The surface that the binder covers is a patch of the large ribosomal subunit protein bL9 from *Carboxydothermus hydrogenoformans*, where a helix, a strand and several loops come together. bL9 is a component of the bacterial ribosome's large subunit. The binder is a nanobody, a single antibody domain that grips its target mainly through three loops, CDR1, CDR2 and CDR3. Structures and outcomes alike were computed: a structure prediction model judged how well each interface held together, and nothing was measured in a laboratory.

Target sequence: MKVILLTEVKKLGKKGDVVEVAEGYGRNYLIAKGLAVEATEGKLKELQQQKEAANRRKEKELQEARSLAEKLKNIELVLYGKGGENGKLFGAITSKDIAEALEKNYQIKIDKRKLDLKENIKALGVYTVEVKLHPEVTAKLKVAVKEEGRG

Starting nanobody sequence: QVQLQESGGGLVQAGGSLRLSCAASGTFFRIVFMGWYRQAPGKERELVAGISRDGITTYADSVKGRFTISRDNAKNTVYLQMNSLKPEDTAVYYCAVRAYRRGGGFELYEYWGQGTQVTVSS

This is the structural model for those sequences.
């Protein structure tokens, strides 16, 4: 008989796998213990449709992340600060400031926690900030911190 | 001070075209964003199209392929070419500018036009 696993069963399969098993093992162990359900034709069709929808969603998310990474690659995000002695700022540029500038300048909404900024920026200069857009996609954002009036 | 001069609104039949203009004047250090928002009666103001200083554009999904934003940096002017207009595009359209001001530190200022009515009849 065919069954759909509801959980990983060692040496048999993982959650969602369709496996052929002996009738007694399927009915009296797997189904009885809530480890599987009978794989009817209707349930098999439903499972396939769910898998196809999930794959389409994953591909869409990945393509959206790649498109955004390409957009970010072409950006030099310019922030202005008041410079003090030796190119130091009279404050710091945070991941919040970077995320807000991206939104205000480019209408790109990024969760500030996805910006890999180990320390706040305390000096004028050009910085590369990694942006984790997706488990498979990381972008590099160029951030230029300039003094007011210096272009 | 900063002033925005909007023009190009009006009444048009469905399928027609309009071109909105917005010229910014005043004391700017750097304009980083120019764009258009709209507000229909009983609805929230929404971004229609925006363009950054370096020419990167953003469009609302509802207007993609029909509207084109552009800017003339020498004139500090933004344009919205609106083609294939639908009754659903009927709204007051507002120009928006985000800029650093001369002497304003690193704080961004946001300026809005008075709005121009766009009416699309069916």
């Amino acid at each position: 008989m065919k069954v759909i696993l509801l959980t990983e069963v060692k040496k048999l399969g993982k959650k969602g796998d369709v496996v052929e098993v002996a009738e007694g093992y399927g009915r009296n162990y797997l189904i009885a213990k809530g480890l599987a359900v009978e794989a009817t034709e209707g349930k098999l069709k439903e499972l396939q449709q769910q898998k196809e929808a999930a794959n389409r969603r994953k591909e869409k998310e990945l393509q959206e992340a790649r498109s955004l990474a390409e957009k970010l690659k072409n950006i030099e995000l310019v922030l202005y600060g008041k410079g003090g002695e030796n190119g130091k700022l009279f404050g710091a540029i945070t991941s919040k400031d970077i995320a807000e500038a991206l939104e205000k300048n480019y209408q790109i909404k990024i969760d500030k926690r996805k910006l890999d900024l180990k320390e706040n920026i305390k000096a004028l200069g050009v910085y590369t900030v990694e942006v984790k857009l997706h488990p498979e996609v990381t972008a590099k954002l160029k951030v230029a911190v300039k003094e007011e009036g210096r272009g | 001070q900063v002033q925005l001069q909007e023009s190009g609104g009006g009444l048009v039949q469905a399928g027609g075209s309009l071109r909105l203009s917005c010229a910014a004047s005043g004391t700017f250090f750097r304009i980083v964003f120019m764009g258009w928002y709209r507000q229909a009666p009983g609805k929230e103001r929404e971004l229609v199209a925006g363009i950054s200083r370096d020419g990167i554009t953003t469009y609302a999904d509802s207007v993609k392929g029909r509207f084109t934003i552009s800017r003339d940096n020498a004139k500090n002017t933004v344009y919205l070419q609106m083609n294939s207009l639908k009754p659903e595009d009927t709204a007051v359209y507002y120009c928006a500018v985000r800029a650093y001001r001369r002497g304003g530190g690193f704080e961004l200022y946001e300026y809005w036009g008075q709005g121009t009515q766009v009416t699309v009849s069916s």

Both chains are numbered sequentially from their first residue. In the starting model, the nanobody's CDR2 lay against the target's helical residue Y106. There the binder's S52, D54 and I56 made contact, and D54 also formed a hydrogen bond. CDR1 reached two areas: F29 and R30 sat near target Y80, on a strand, and the loop residues E148, G149 and G151, while V32 and F33 met target N105 and Q107. CDR3 spanned the patch, with Y100 and F106 on target Y80 and with R98 and L108 beside target K104. The surface therefore mixes exposed aromatic rings with charged and polar groups.

Each variant below was built on the current lead, which at first was this starting design.

## Variant 1: F106Y

This mutation in CDR3 added a hydroxyl group to an aromatic ring. The original F106 packed against target Y80 and G81.

Predicted affinity was essentially unchanged, and the starting design remained the current lead. Y106 kept the same two target neighbors, and the binder's T58 gained a hydrogen bond to target K71. The new hydroxyl found no partner of its own on the target, which probably explains why it made so little difference.

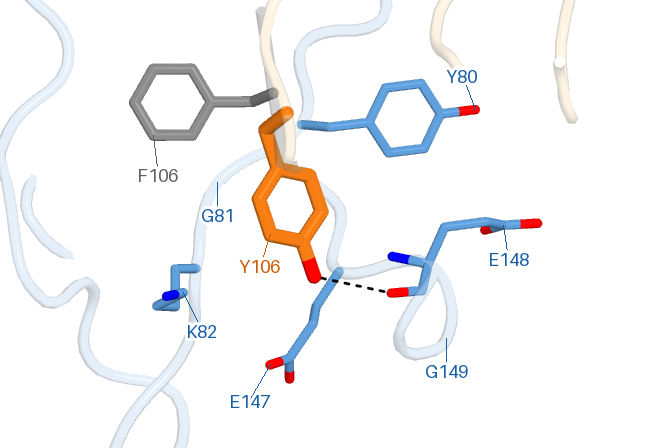
Close-up of F106Y, with the old side chain in gray, the new one in orange and target residues including Y80, G81 and E148 in blue. Here and below, any dashes link polar atoms that lie close in one sampled model; the description keeps to bonds found in a majority of the models.

## Variant 2: S52L

S52, in CDR2, is a small polar residue that rested against target Y106. The mutation put a larger, hydrophobic leucine in its place.

The variant was a far poorer predicted binder, and the lead stayed as it was. The model could no longer place the nanobody on the target with confidence, so there are no new contacts to interpret. A likely reason is size: leucine may be too bulky for the space that serine occupied beside Y106.

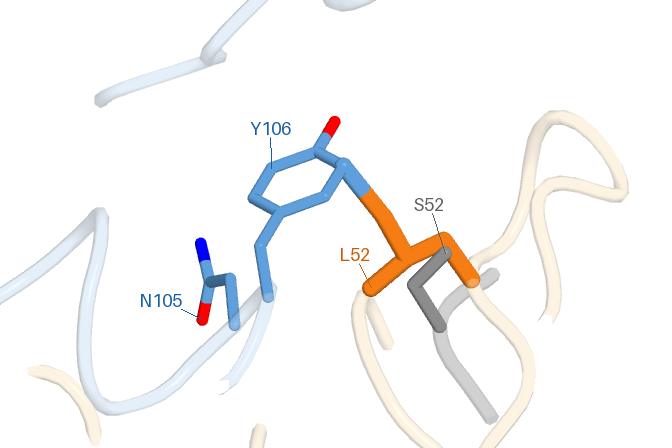
Close-up of S52L beside target residues N105 and Y106.

## Variant 3: F29K

In CDR1, F29 packed against target Y80, E148 and G149. The mutation exchanged its aromatic ring for a long, positively charged chain.

This change was computed to be unfavorable, and the lead was kept. K29 held no lasting contact with the target, not even with the oppositely charged E148. Two hydrogen bonds appeared elsewhere, from the binder's T58 to target K71 and from the backbone of the binder's G105 to target E148, but they evidently did not compensate. The loss of the ring's hydrophobic packing is the probable cause.

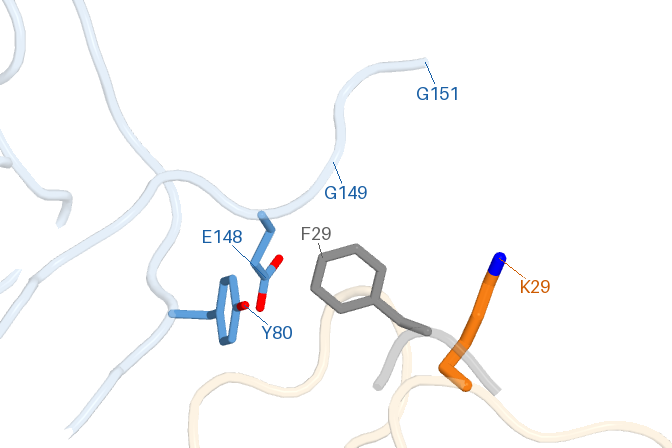
Close-up of F29K near target residues Y80, E148, G149 and G151.

## Variant 4: L108E

L108, near the end of CDR3, packed against target K104. The mutation replaced this hydrophobic side chain with an acidic one.

L108E was expected to reduce affinity, so the starting design was still the lead. E108 formed a hydrogen bond with target N105 but no salt bridge with K104, despite the opposite charges. The new polar contact seems to have been worth less than the hydrophobic one it replaced.

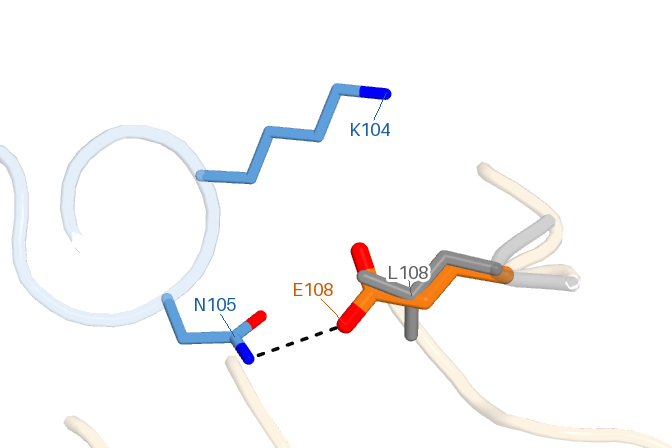
Close-up of L108E near target residues K104 and N105.

## Variant 5: R30K/L108F

Two mutations came together here. In CDR1, R30 made hydrogen bonds to target Y80 and to the backbone of target G151, and packed against both residues; lysine kept its positive charge. In CDR3, L108, which packed against target K104, became a larger, aromatic phenylalanine.

The pair was predicted to stabilize the complex, and the double mutant became the current lead. K30 gave up the hydrogen bond to Y80 but kept its other contacts. F108 still packed against K104 and now reached target A101 as well, while the binder's T58 gained a hydrogen bond to target K71. The broader reach of F108 may have helped, but the two mutations were never separated, so neither can be given the credit.

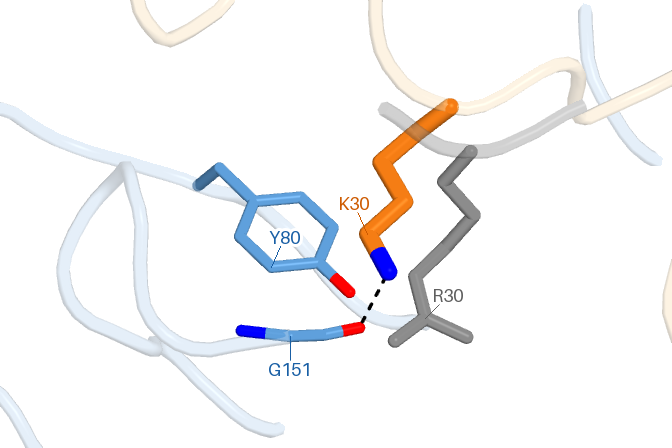
Close-up of R30K near target residues Y80 and G151.

## Variant 6: F106Y/F108W

Both mutations exchanged one aromatic residue for another in CDR3. In the current lead, F106 packed against target Y80, G81, A92 and I93, and F108 against target A101 and K104.

No real change in affinity was predicted, and the lead stood. Y106 lost A92 but gained a hydrogen bond to the backbone of target G91. W108 kept K104 and lost A101, and the binder's Y100 lost its hydrogen bond to the backbone of target V78. The gains and losses appear to have roughly balanced, though the contacts cannot show what each mutation contributed.

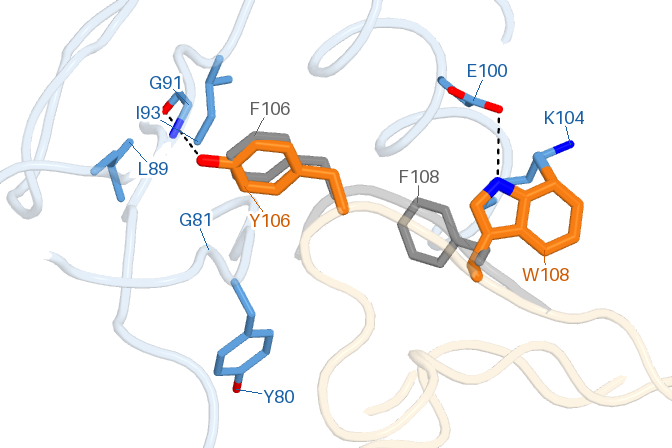
Close-up of F106Y/F108W, with target residues including Y80, G91, I93 and K104.

## Variant 7: F106I

At the same CDR3 position, F106 still packed against target Y80, G81, A92 and I93. This mutation replaced the flat ring with a branched aliphatic chain.

The variant was computed to be neither better nor worse than the lead, which was retained. I106 packed against target Y80 and D97, and its backbone formed a hydrogen bond with the backbone of Y80. It touched fewer target residues than phenylalanine had, and the backbone bond may have made up for that.

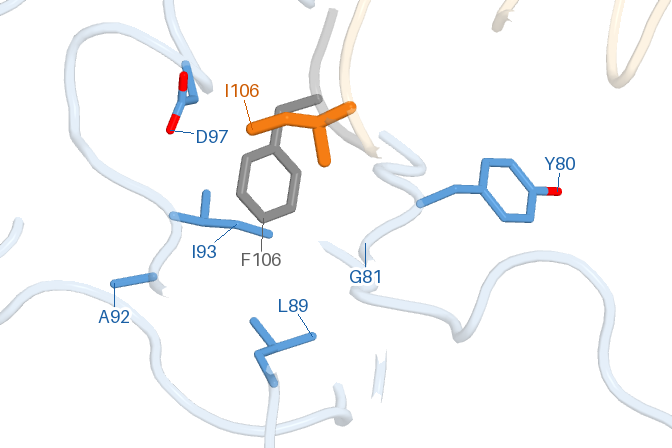
Close-up of F106I, with target residues including Y80, G81, I93 and D97.

## Variant 8: F106L

Here F106, with the same four target neighbors, was replaced by leucine, which is also aliphatic but branches farther from the backbone than isoleucine.

Predicted affinity rose, and F106L was carried forward as the new lead. L106 packed against target L79 and D97. Around it, the backbone of the binder's T57 gained a hydrogen bond to target K71, while T58 lost its bonds to K71 and to the backbone of target Y106. The binder's R98 also no longer sat close to the like charge of target K104. Hydrophobic contact with L79, which isoleucine did not make, is a plausible source of the gain.

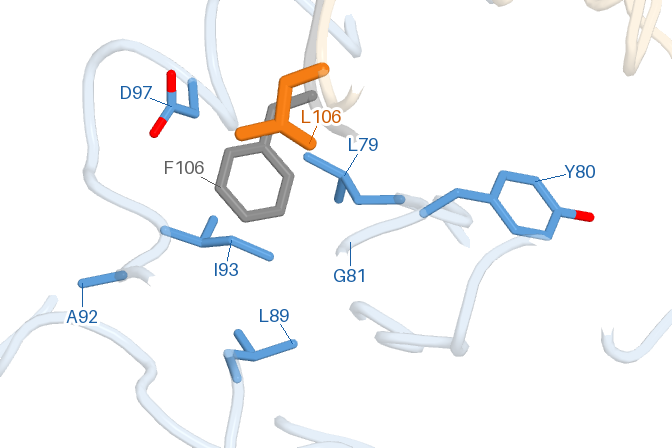
Close-up of F106L, with target residues including L79, Y80, I93 and D97.

## Variant 9: S52R

The mutation returned to S52 in CDR2, still in contact with target Y106, and introduced a long, positively charged arginine.

The complex was predicted to be severely destabilized, and the lead did not change. The model again failed to settle on a reliable placement, leaving no new contacts to read. Arginine and leucine differ greatly in polarity but are both much larger than serine, which makes crowding the simplest inference.

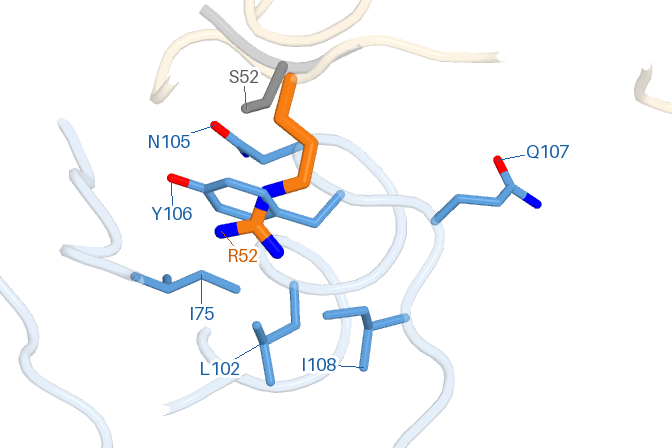
Close-up of S52R laid onto the earlier design's pose, with target residues including N105, Y106 and Q107.

## Variant 10: F33D

F33, in CDR1, packed against target N105 and Q107. The mutation substituted a small, negatively charged aspartate for its ring.

A large loss of affinity was predicted, and the lead was retained. No dependable arrangement of the two proteins emerged. Aspartate cannot supply the hydrophobic, aromatic surface of phenylalanine, and that probably accounts for the loss.

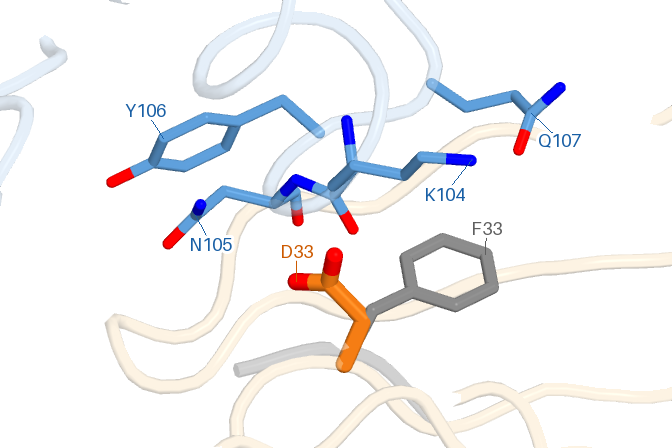
Close-up of F33D laid onto the earlier design's pose, with target residues K104, N105, Y106 and Q107.

## Variant 11: R98K

In the current lead, R98 of CDR3 made hydrogen bonds to the backbone of target E103 and K104 and to target Q107, and it packed against K104. The mutation kept the positive charge but changed the group that carries it.

R98K was a poorer predicted binder, and the lead held its place. K98 still packed against K104 but made none of the hydrogen bonds. The binder's E110 gained a salt bridge with K104, while F33 lost contact with target N105 and T58 with target Q107. Lysine has fewer hydrogen-bonding groups than arginine, which fits the loss.

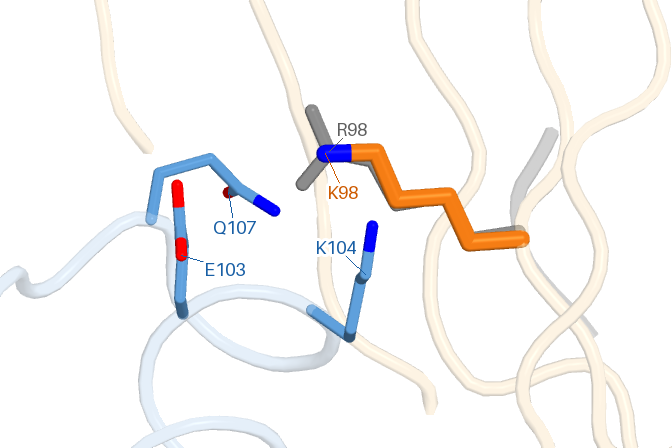
Close-up of R98K near target residues E103, K104 and Q107.

## Variant 12: Y100I

Y100, in CDR3, packed against target Y80 and made a hydrogen bond to the backbone of target V78. The mutation removed both the ring and the hydroxyl, leaving a compact aliphatic side chain.

This was computed to be favorable, and Y100I became the current lead. I100 still packed against Y80. Nearby, the binder's K30 gained a hydrogen bond to Y80, F33 gained contact with target Y106, and the backbone of G103 bonded with that of target G149. In exchange, F29 lost its contacts with target Y80 and E148. Hydrophobic contact with Y80 seems to have mattered more here than the lost hydrogen bond.

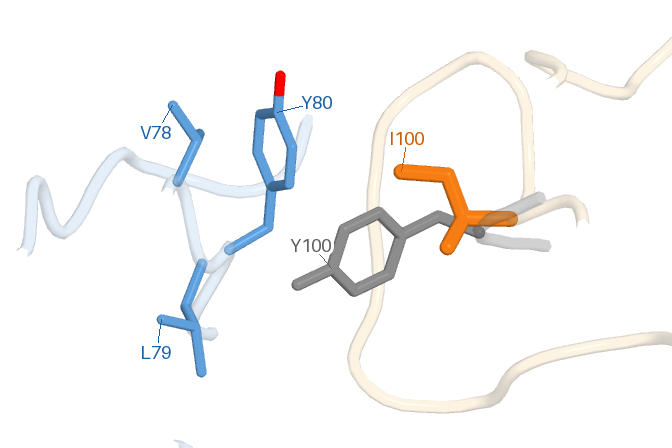
Close-up of Y100I near target residues V78, L79 and Y80.

## Variant 13: T57L

In CDR2, the backbone of T57 formed a hydrogen bond to target K71. The mutation changed the side chain from small and polar to larger and hydrophobic.

The variant was expected to reduce affinity, and the lead was unchanged. L57 kept no stable contact with the target, and the bond to K71 was gone. F29 regained target Y80 and E148, but K30 lost its hydrogen bond to Y80, and F33 lost target N105 and Y106. Leucine's hydrophobic side chain found nothing to pack against, which may explain part of the loss.

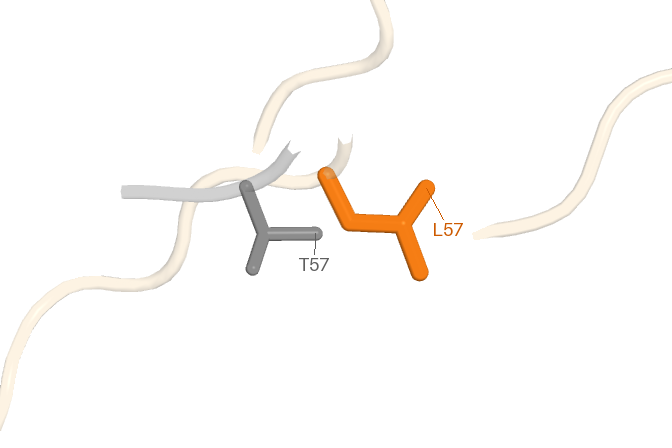
Close-up of T57L, where no target residue is close enough to be drawn.

## Variant 14: L106R

By this stage L106, in CDR3, packed against target L79 and I93. The mutation put a long, positively charged side chain there.

Predicted affinity barely moved, and the lead was kept. R106 formed a salt bridge with target D97 and a hydrogen bond to the backbone of target A92, and it packed against Y80 and I93. The backbone of the binder's G103 also bonded with that of target R150. These polar gains probably offset the lost contact with L79.

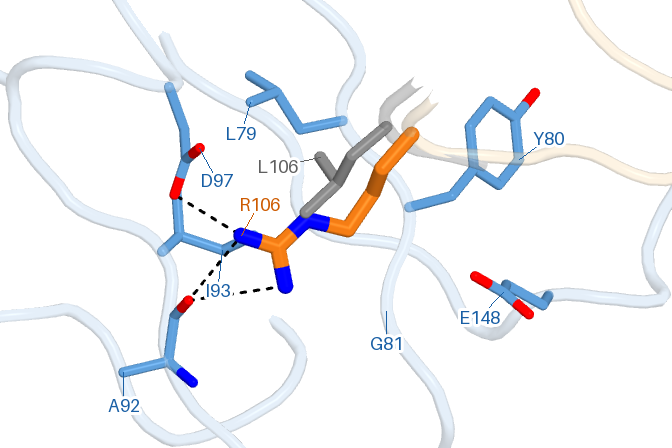
Close-up of L106R, with target residues including L79, A92, I93 and D97.

## Variant 15: F108L

F108, in CDR3, packed against target E100, A101 and K104. The mutation restored the leucine that the starting design had carried at this position.

F108L was a far poorer predicted binder, and the lead was not replaced. The nanobody could not be placed confidently. Leucine offers less surface than phenylalanine, but the starting design held a confident position with this same leucine, so the contacts do not explain so large a drop.

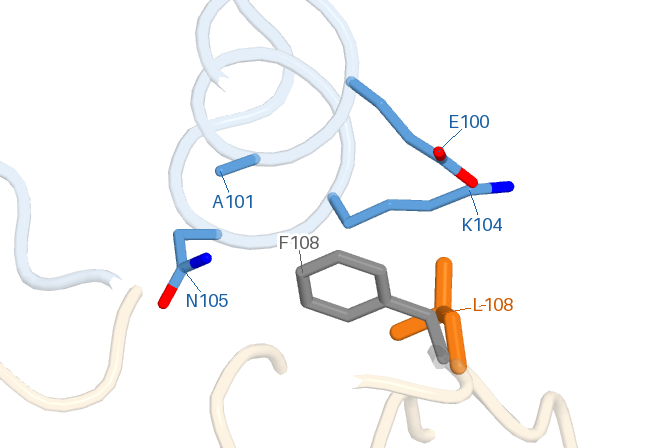
Close-up of F108L laid onto the earlier design's pose, with target residues E100, A101, K104 and N105.

## Variant 16: D54L/F108D

This variant combined two mutations. In CDR2, D54 packed against target Y106 and formed a hydrogen bond with it; leucine cannot make that bond through its side chain. In CDR3, F108, packed against target E100, A101 and K104, became a small acidic residue.

Together they were predicted to destabilize the complex drastically, and the lead stayed in place. Once more no trustworthy pose was found. The pair removed a hydrogen bond at one site and an aromatic contact at the other, and either loss could have contributed.

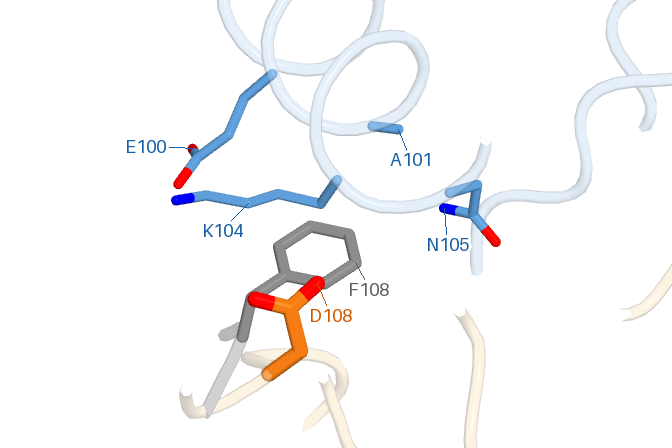
Close-up of F108D laid onto the earlier design's pose, with target residues E100, A101, K104 and N105.

## The best design

The best design was therefore the Y100I variant, which carried R30K, L108F, F106L and Y100I together. It was a far better predicted binder than the starting design, with a confidently modelled interface.

Final nanobody sequence: QVQLQESGGGLVQAGGSLRLSCAASGTFFKIVFMGWYRQAPGKERELVAGISRDGITTYADSVKGRFTISRDNAKNTVYLQMNSLKPEDTAVYYCAVRAIRRGGGLEFYEYWGQGTQVTVSS

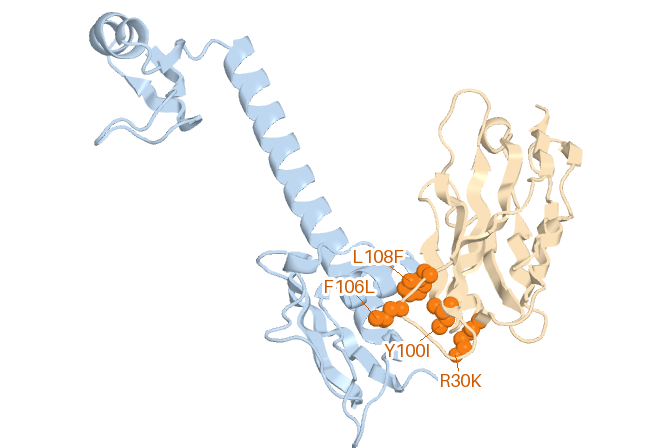
The whole final complex, with the target in pale blue, the binder in pale orange and the side chains that differ from the start as orange spheres.

## What this surface asks of a binder

The predictions favor a small residue at binder position 52, against target Y106, since both larger replacements were heavily penalized. Position 33 favors an aromatic ring near target N105, Y106 and Q107, and an acid there should be avoided. Position 98 favors arginine, whose hydrogen bonds along the target's helix lysine did not reproduce.

In CDR3, position 100 favors compact, hydrophobic isoleucine over tyrosine against target Y80. Position 106 is tolerant: leucine was the best predicted choice, but arginine matched it by pairing with target D97. At position 108, phenylalanine beside target A101 and K104 looks best. Glutamate was unfavorable there, and leucine served in the starting design but not in the later lead.

Some lessons are less certain. Threonine is preferred to leucine at position 57. Phenylalanine was preferred to lysine at position 29 in the starting design, yet the final model shows no contact there. Lysine at position 30 arrived together with L108F, so its own value is unknown. D54 bonds with target Y106 and is sensibly kept, but it was changed only alongside F108D, so its importance remains an inference.